Interviewer: Which surface of the target does the binder cover?

Designer: Mostly exposed strands of a HotDog ACOT-type domain-containing protein from Methylobacterium. The binder is an antibody Fv with heavy (HC) and light (LC) chains, each numbered sequentially. All structures and binding effects here come from computation, not measurement.

Interviewer: The target sequence is: MSQMDLAGGTFVAQRAQGRVVTVSIDAMRFLRPISVGDEVSCYCTLHEEGETSLAVKVEIWVRERSGRNPEKVTEGVLTSVALDDDGKPRSLRGINQS

The starting design, our first reference, is: VH: EVQLVESGGGLVQPGGSLRLSCAASGFTDDKGTIHWVRQAPGKGLEWVGLIYLLVGYPIYDPKFQDRATISADNSKNTAYLQMNSLRAEDTAVYYCARELSFGPDYWGQGTLVTVSS VL: DIQMTQSPSSLSASVGDRVTITCRASRDIDGFLNWYQQKPGKAPKVLIYYADILYEGVPSRFSGSGSGTDYTLTISSLQPEDFATYYCLQHYKKPRTFGQGTKVEIK

Modelled complex:
């Protein structure tokens, strides 16, 4: 869960060019457990973009130390809201877009 | 354990306003989403909008956006729906529903709003 | 907006029958679909979320299936308490949209 929040948060913060906060997690699926020592990769794709919100699909993939092909182990959709310096919702397109 | 109770319904004249409350009780963590959904007599369910409780940010079906306001007061565990410029077709039972994940899963029993001259 | 079309609009069945209700989305919704049961004068109750996951406390005679645009709710052996109206809901994109409902009546 924390890796999904970090990966999704980084993706969204770069696209929003500023502060964001995760407000919702939808369709979370835990397909397989992750073992200590697994190589973990996070993939983020844009799911939905609103005026102030972004939803990002996050997939977690792992490769076991045995060298097998990577497998998807977790997925979900994280929705974030862009914030201004006062911590209030702001338009993704900057202050002149509201 | 978790309960949602809508209130504020009743008879309203055309052109008037409604202000509905959705009070949550039981265990809450101040996270999640509250949906407003309505159902006209003999008709299906119609989504009005939602609010993300963490930051008080609402999203509406565009058909309501110009006359609806969804808000929340987390200190009271209560969400609100205000609608203005009411018409006869706004007559419906108004439900609130809470979503933690995977869409709305806890529904209140609804409050009836009748718009009649 | 994503349109959700349920079939049939109504059906009559006997206790013990297997009942199948379908919901078709106007575009791929990637399993972001819930099923709800509503009895007259009552609020909807969730039965199935994310297409095929049974909500806690819902009898195992209810099941969901489907992917992409086509989804199905099945009641394996209809019981007297199952006579109700059933709705699907997509939560893939906003606005959220419901199917028009399927009324299941006693024959």
């Amino acid at each position: 869960m924390s890796q999904m929040d970090l990966a999704g948060g980084t993706f969204v913060a770069q696209r929003a060019q500023g502060r964001v906060v995760t407000v919702s997690i939808d369709a979370m699926r835990f397909l397989r457990p992750i073992s200590v020592g697994d190589e973990v990769s996070c993939y983020c794709t844009l799911h939905e973009e609103g005026e102030t919100s972004l939803a990002v699909k996050v997939e977690i993939w792992v490769r076991e130390r045995s060298g097998r092909n990577p497998e998807k182990v977790t997925e979900g959709v994280l929705t974030s809201v862009a914030l201004d310096d006062d911590g209030k919702p702001r338009s993704l397109r900057g202050i002149n877009q509201s | 354990e978790v309960q949602l109770v809508e209130s504020g319904g009743g008879l309203v004249q055309p052109g008037g306003s409604l202000r509905l409350s959705c009070a949550a009780s039981g265990f809450t963590d101040d996270k999640g989403t509250i949906h407003w959904v309505r159902q006209a007599p003999g008709k299906g369910l119609e989504w009005v909008g939602l609010i993300y409780l963490l930051v008080g940010y609402p999203i509406y079906d565009p058909k309501f956006q110009d006359r609806a306001t969804i808000s929340a007061d987390n200190s009271k565990n209560t969400a609100y729906l205000q609608m203005n410029s009411l018409r006869a077709e706004d007559t419906a039972v108004y439900y609130c529903a809470r979503e933690l994940s995977f869409g709305p899963d806890y529904w209140g029993q609804g409050t009836l709003v009748t718009v009649s001259s | 907006d994503i349109q959700m079309t349920q079939s049939p609009s109504s059906l009559s069945a006997s206790v013990g029958d297997r009942v199948t209700i379908t919901c078709r989305a106007s575009r791929d919704i990637d399993g972001f679909l819930n099923w709800y049961q509503q009895k007259p004068g009552k609020a909807p109750k969730v039965l199935i979320y994310y297409a095929d996951i049974l909500y806690e406390g819902v009898p195992s005679r209810f099941s969901g299936s489907g992917s992409g645009t086509d989804y199905t709710l099945t009641i394996s052996s209809l019981q007297p308490e199952d006579f109700a109206t059933y709705y699907c809901l997509q939560h893939y994109k906003k606005p959220r949209t419901f199917g028009q409902g399927t009324k299941v009546e006693i024959k």

The first candidate combines HC F102N with LC Y50K and Y92L. What do the original residues touch?

Designer: HC Phe102 meets target Asp26, Ala27 and Met28, LC Tyr50 meets Ala27 and Arg29, and LC Tyr92 meets His47. The candidate ranks lower, with no reliable placement. Losing three aromatic rings together may remove too much packing.

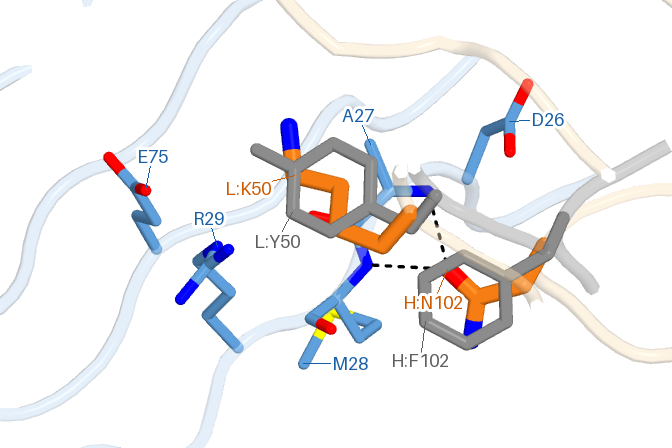
HC F102N and LC Y50K near target Asp26 to Arg29, with old side chains gray, new ones orange and target residues blue. These views use one predicted model apiece and draw its polar contacts as dashes; only those that persist from model to model count as bonds in the text.

Interviewer: What about HC L54I and L100I?

Designer: Leu54 grazes target Val21 and Thr22, and Leu100 grazes Ile25. Predicted binding is unchanged. Ile54 reaches Val23 and Ile100 stays marginal, so these similar shapes seem interchangeable.

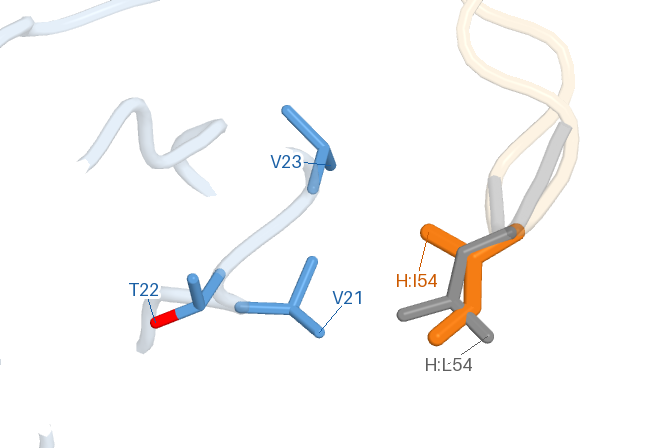
HC L54I beside target Val21, Thr22 and Val23.

Interviewer: And LC D30Y with Y92F?

Designer: Asp30 forms a salt bridge with target Lys57, while Tyr92 rests against His47 and makes a backbone hydrogen bond to it. Predicted affinity falls sharply, and the pose becomes uncertain. Tyrosine cannot replace the charge pair, a plausible cause, though the missing hydroxyl at 92 could also matter.

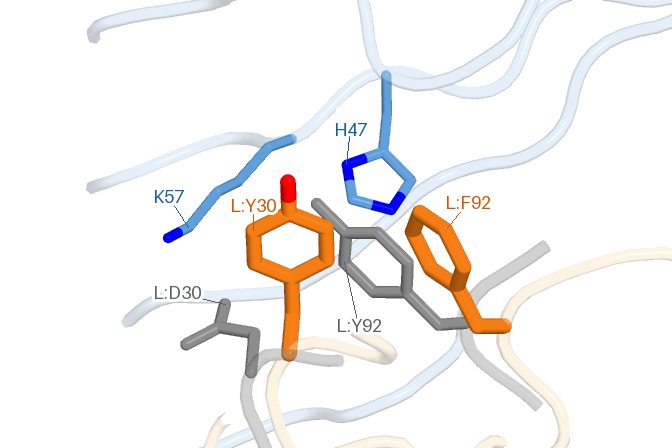
LC Y92F and D30Y with target His47 and Lys57.

Interviewer: How about HC K31F and E99N?

Designer: Lys31 has no steady contact, and Glu99 sits near the like-charged target Asp26. Predicted binding is improved, making this the reference. Phe31 lies along target Thr22 to Ile25, and HC Gly32 gains a backbone hydrogen bond with Val23, although LC His91 loses its bond to Asp26. Asn99 makes no steady contact. Added packing and relieved repulsion may both contribute.

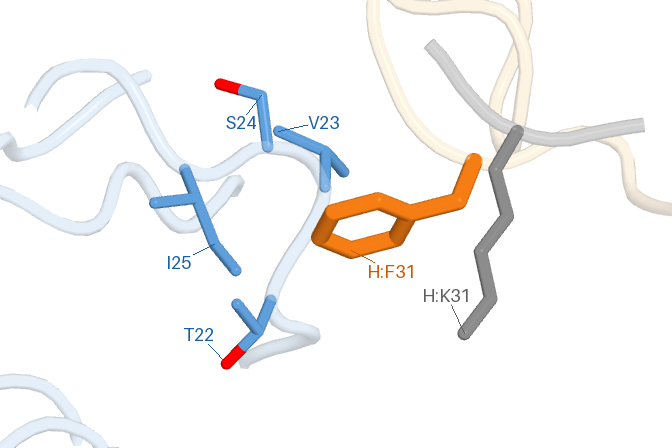
HC K31F along target Thr22 to Ile25.

Interviewer: Next come HC F31Y, HC Y57D and LC I53V.

Designer: Phe31 covers that strand, Tyr57 hydrogen-bonds to target Thr52 and touches Pro89, and Ile53 touches Arg29. The candidate ranks about the same. Tyr31 loses Ile25, Asp57 keeps the Thr52 bond and adds Val81, and Val53 and LC Asp52 both let go of Arg29. Gains and losses may cancel.

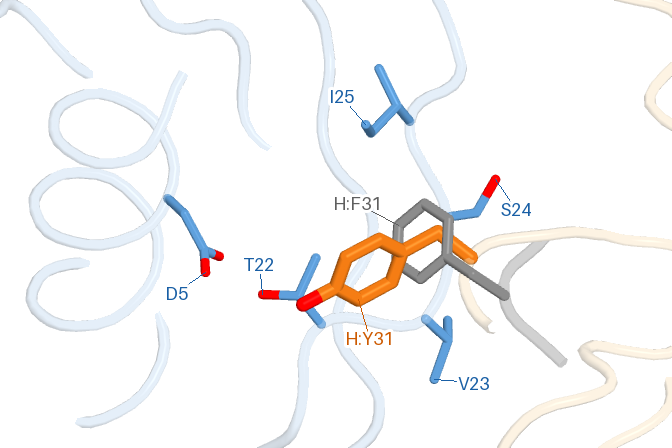
HC F31Y with target Asp5 and Thr22 to Ile25.

Interviewer: What happens with HC V55S and LC D52G?

Designer: Val55 nestles among target Val23, Val81 and Pro89, and Asp52 pairs with Arg29. This ranks far worse, without a dependable pose. Serine probably suits that hydrophobic patch poorly, while glycine removes a charge and loosens the backbone. Their shares cannot be separated.

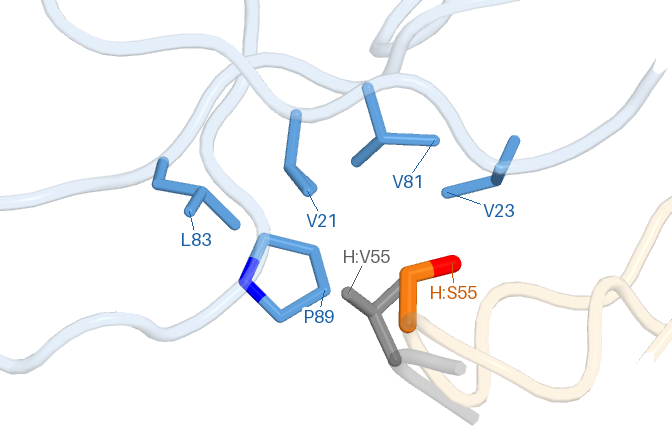
HC V55S laid onto the reference pose, near target Val23, Val81 and Pro89.

Interviewer: And HC Y57L, HC D105E and LC K93R?

Designer: Tyr57 contacts target Thr52 and Pro89, Asp105 has no steady partner, and Lys93 touches Glu48 and hydrogen-bonds to the His47 backbone. Predicted affinity rises, and all three carry forward. Leu57 shifts to Val81, Arg93 keeps lysine's contacts, and Glu105 stays free. HC Phe102 loses some packing, but HC Asn99 and Ser101 now bond to the backbone of target Ile25 and Met28. That closer strand pairing may explain the gain.

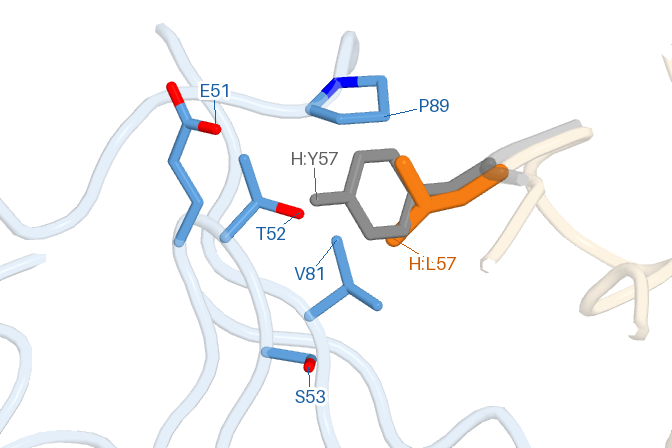
HC Y57L near target Thr52, Val81 and Pro89.

Interviewer: What about LC F32L and I53S?

Designer: Phe32 touches target Ala27, His47, Lys57 and Val77, and Ile53 leans on Arg29. The pair is predicted to boost binding and joins the reference. Leu32 retains only Val77 and Ser53 just skims Arg29, but LC Tyr49 now reaches Arg29 and LC His91 reaches Ala27. Smaller side chains may let their neighbors settle closer.

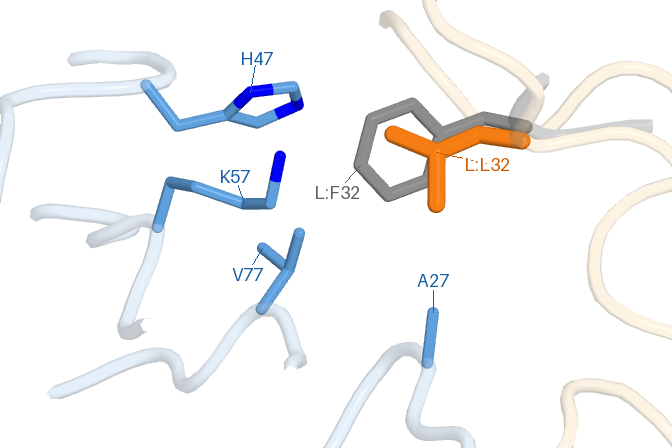
LC F32L with target Ala27, His47, Lys57 and Val77.

Interviewer: And HC I34L with L100Q?

Designer: Ile34 has no steady target contact, and Leu100 only brushes Ile25. The ranking holds level. Their replacements behave likewise, probably because neither position contributes much interface.

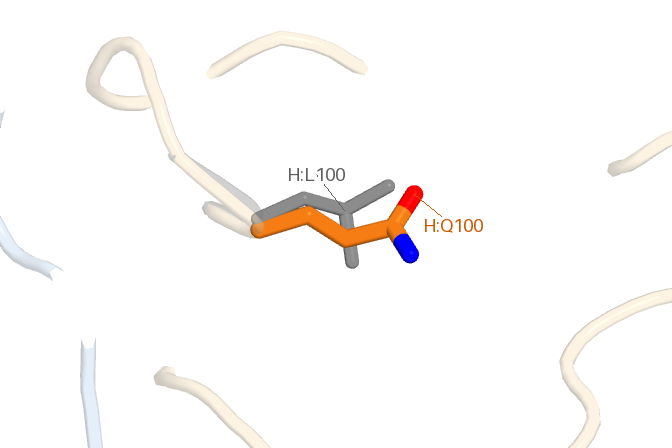
HC L100Q, with no target residue close enough to draw.

Interviewer: How does the candidate with HC L54E, LC D30E and LC Y50E fare?

Designer: Leu54 touches target Val23, Asp30 pairs with Lys57, and Tyr50 spans Ala27 to Arg29 plus Glu75. Predicted binding is reduced. Glu30 preserves the salt bridge, but Glu54 only skims the strand, and Glu50 loses Met28 and Glu75 while gaining a backbone bond to Arg29. Trading packing for charge is the likely cost.

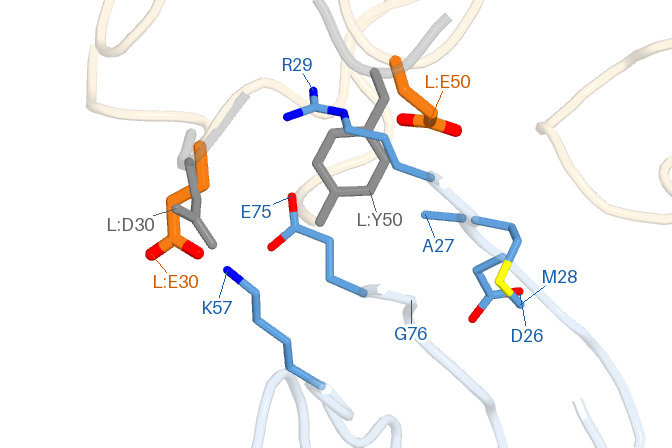
LC Y50E and D30E near target Ala27, Arg29, Lys57 and Glu75.

Interviewer: Then HC G103S with LC R93E and K94L?

Designer: Gly103 pairs backbone to backbone with target Asp26, Arg93 contacts His47 and Glu48, and Lys94 forms a salt bridge with Glu48. It ranks lower. Glu93 puts like charge beside Glu48, Leu94 keeps only a backbone bond, and Ser103 loses Asp26. Both charge mismatch and disturbed strand pairing could contribute.

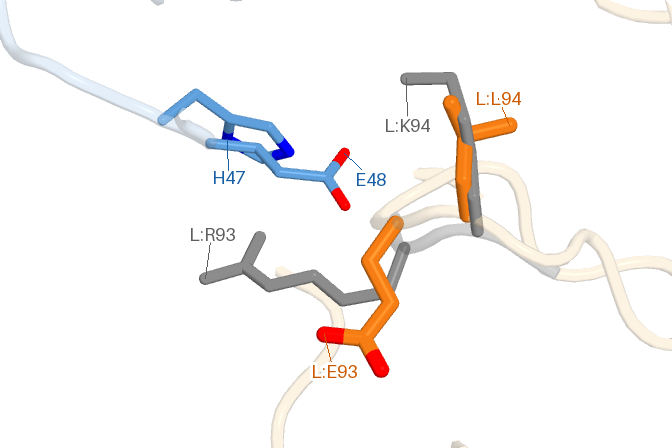
LC R93E and K94L beside target His47 and Glu48.

Interviewer: What about HC L100Q with P104L?

Designer: Leu100 is at the fringe of target Ile25, and Pro104 has no steady contact. Predicted affinity stays about the same. Neither replacement adds contact, and HC Asn99 switches its bond from the Ile25 backbone to that of Asp26, apparently an even trade.

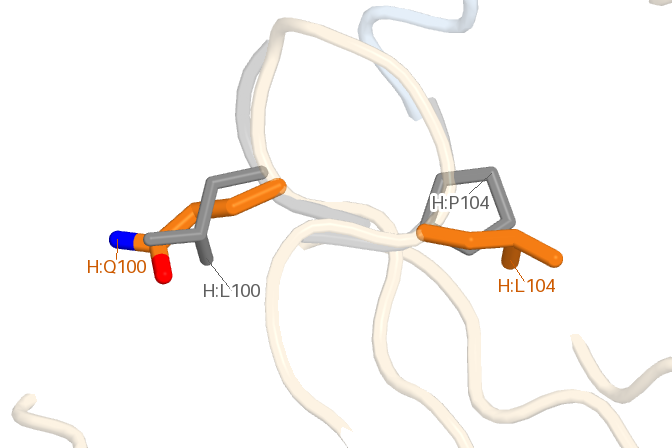
HC L100Q and P104L, with no target residue close enough to draw.

Interviewer: And HC G32L, HC L57H and LC D52W?

Designer: Gly32 bonds to the target Val23 backbone, Leu57 touches Val81, and Asp52 pairs with Arg29. The combination is predicted to diminish binding. HC Leu32 loses the backbone bond, perhaps through crowding. His57 moves to Thr52 and Pro89, and Trp52 lies against Arg29 and Leu31 without a salt bridge. That bridge also vanishes in an earlier candidate that ranks level, so I suspect position 32 more.

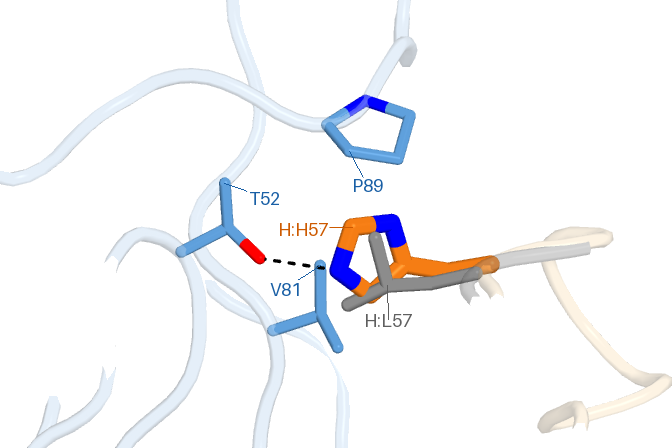
HC L57H near target Thr52, Val81 and Pro89.

Interviewer: How about HC Y52F and LC Y50W?

Designer: Tyr52 covers target Val23, Ser24 and Thr79, and Tyr50 covers Ala27 to Arg29 and Glu75. Predicted binding is unchanged. Phe52 keeps the same partners, suggesting the hydroxyl is dispensable. Trp50 adds Lys57 and Gly76, but LC His91 loses Ala27, possibly offsetting that.

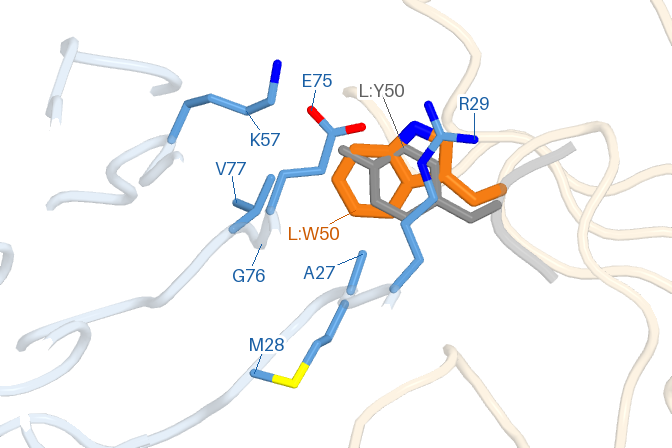
LC Y50W near target Ala27 to Arg29, Lys57 and Glu75 to Val77.

Interviewer: And HC F31L, HC F102V and LC Y50K?

Designer: Phe31 lines target Thr22 to Ile25, Phe102 rests on Met28, and Tyr50 spans Ala27 to Arg29 and Glu75. The candidate ranks far lower. Leu31 keeps its partners, but Val102 only grazes the strand and Lys50 loses Met28. New hydrogen bonds appear, yet apparently cannot replace the aromatic packing.

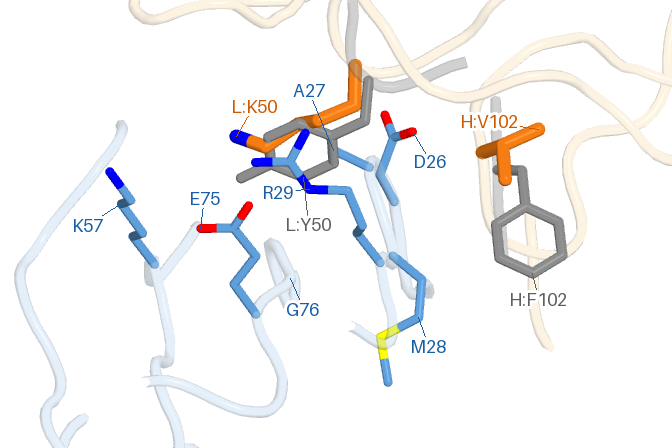
LC Y50K and HC F102V near target Asp26 to Arg29 and Glu75.

Interviewer: Which design is best overall?

Designer: The one carrying HC K31F, Y57L, E99N and D105E with LC F32L, I53S and K93R. It ranks far better than the start, with a confidently predicted interface.

Its sequence is: VH: EVQLVESGGGLVQPGGSLRLSCAASGFTDDFGTIHWVRQAPGKGLEWVGLIYLLVGLPIYDPKFQDRATISADNSKNTAYLQMNSLRAEDTAVYYCARNLSFGPEYWGQGTLVTVSS VL: DIQMTQSPSSLSASVGDRVTITCRASRDIDGLLNWYQQKPGKAPKVLIYYADSLYEGVPSRFSGSGSGTDYTLTISSLQPEDFATYYCLQHYRKPRTFGQGTKVEIK

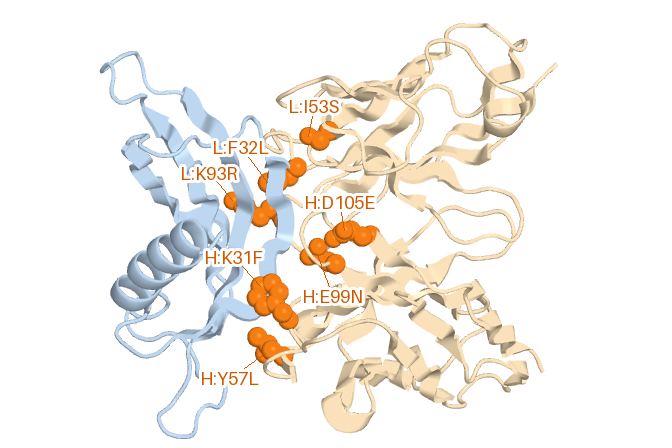
The final complex, with the target pale blue, the binder pale orange and side chains that differ from the start as orange spheres.

Interviewer: So what does this target want from a binder?

Designer: The predictions favor close pairing with its Thr22 to Arg29 strand: aromatics at HC 31, 52 and 102 and LC 50, glycines at HC 32 and 103, and a neutral residue at HC 99 near target Asp26. Hydrophobic HC 55 and 57 suit the patch around target Val81, and smaller residues suit LC 32 and 53. An acid at LC 30 complements target Lys57, while LC Tyr92 and basic LC 93 and 94 serve His47 and Glu48.

They disfavor acids facing target Asp26 or Glu48, polar replacements at HC 55, bulk at those glycines, and losing the rings around target Met28. Because the edits come in groups, each single-position preference remains an inference.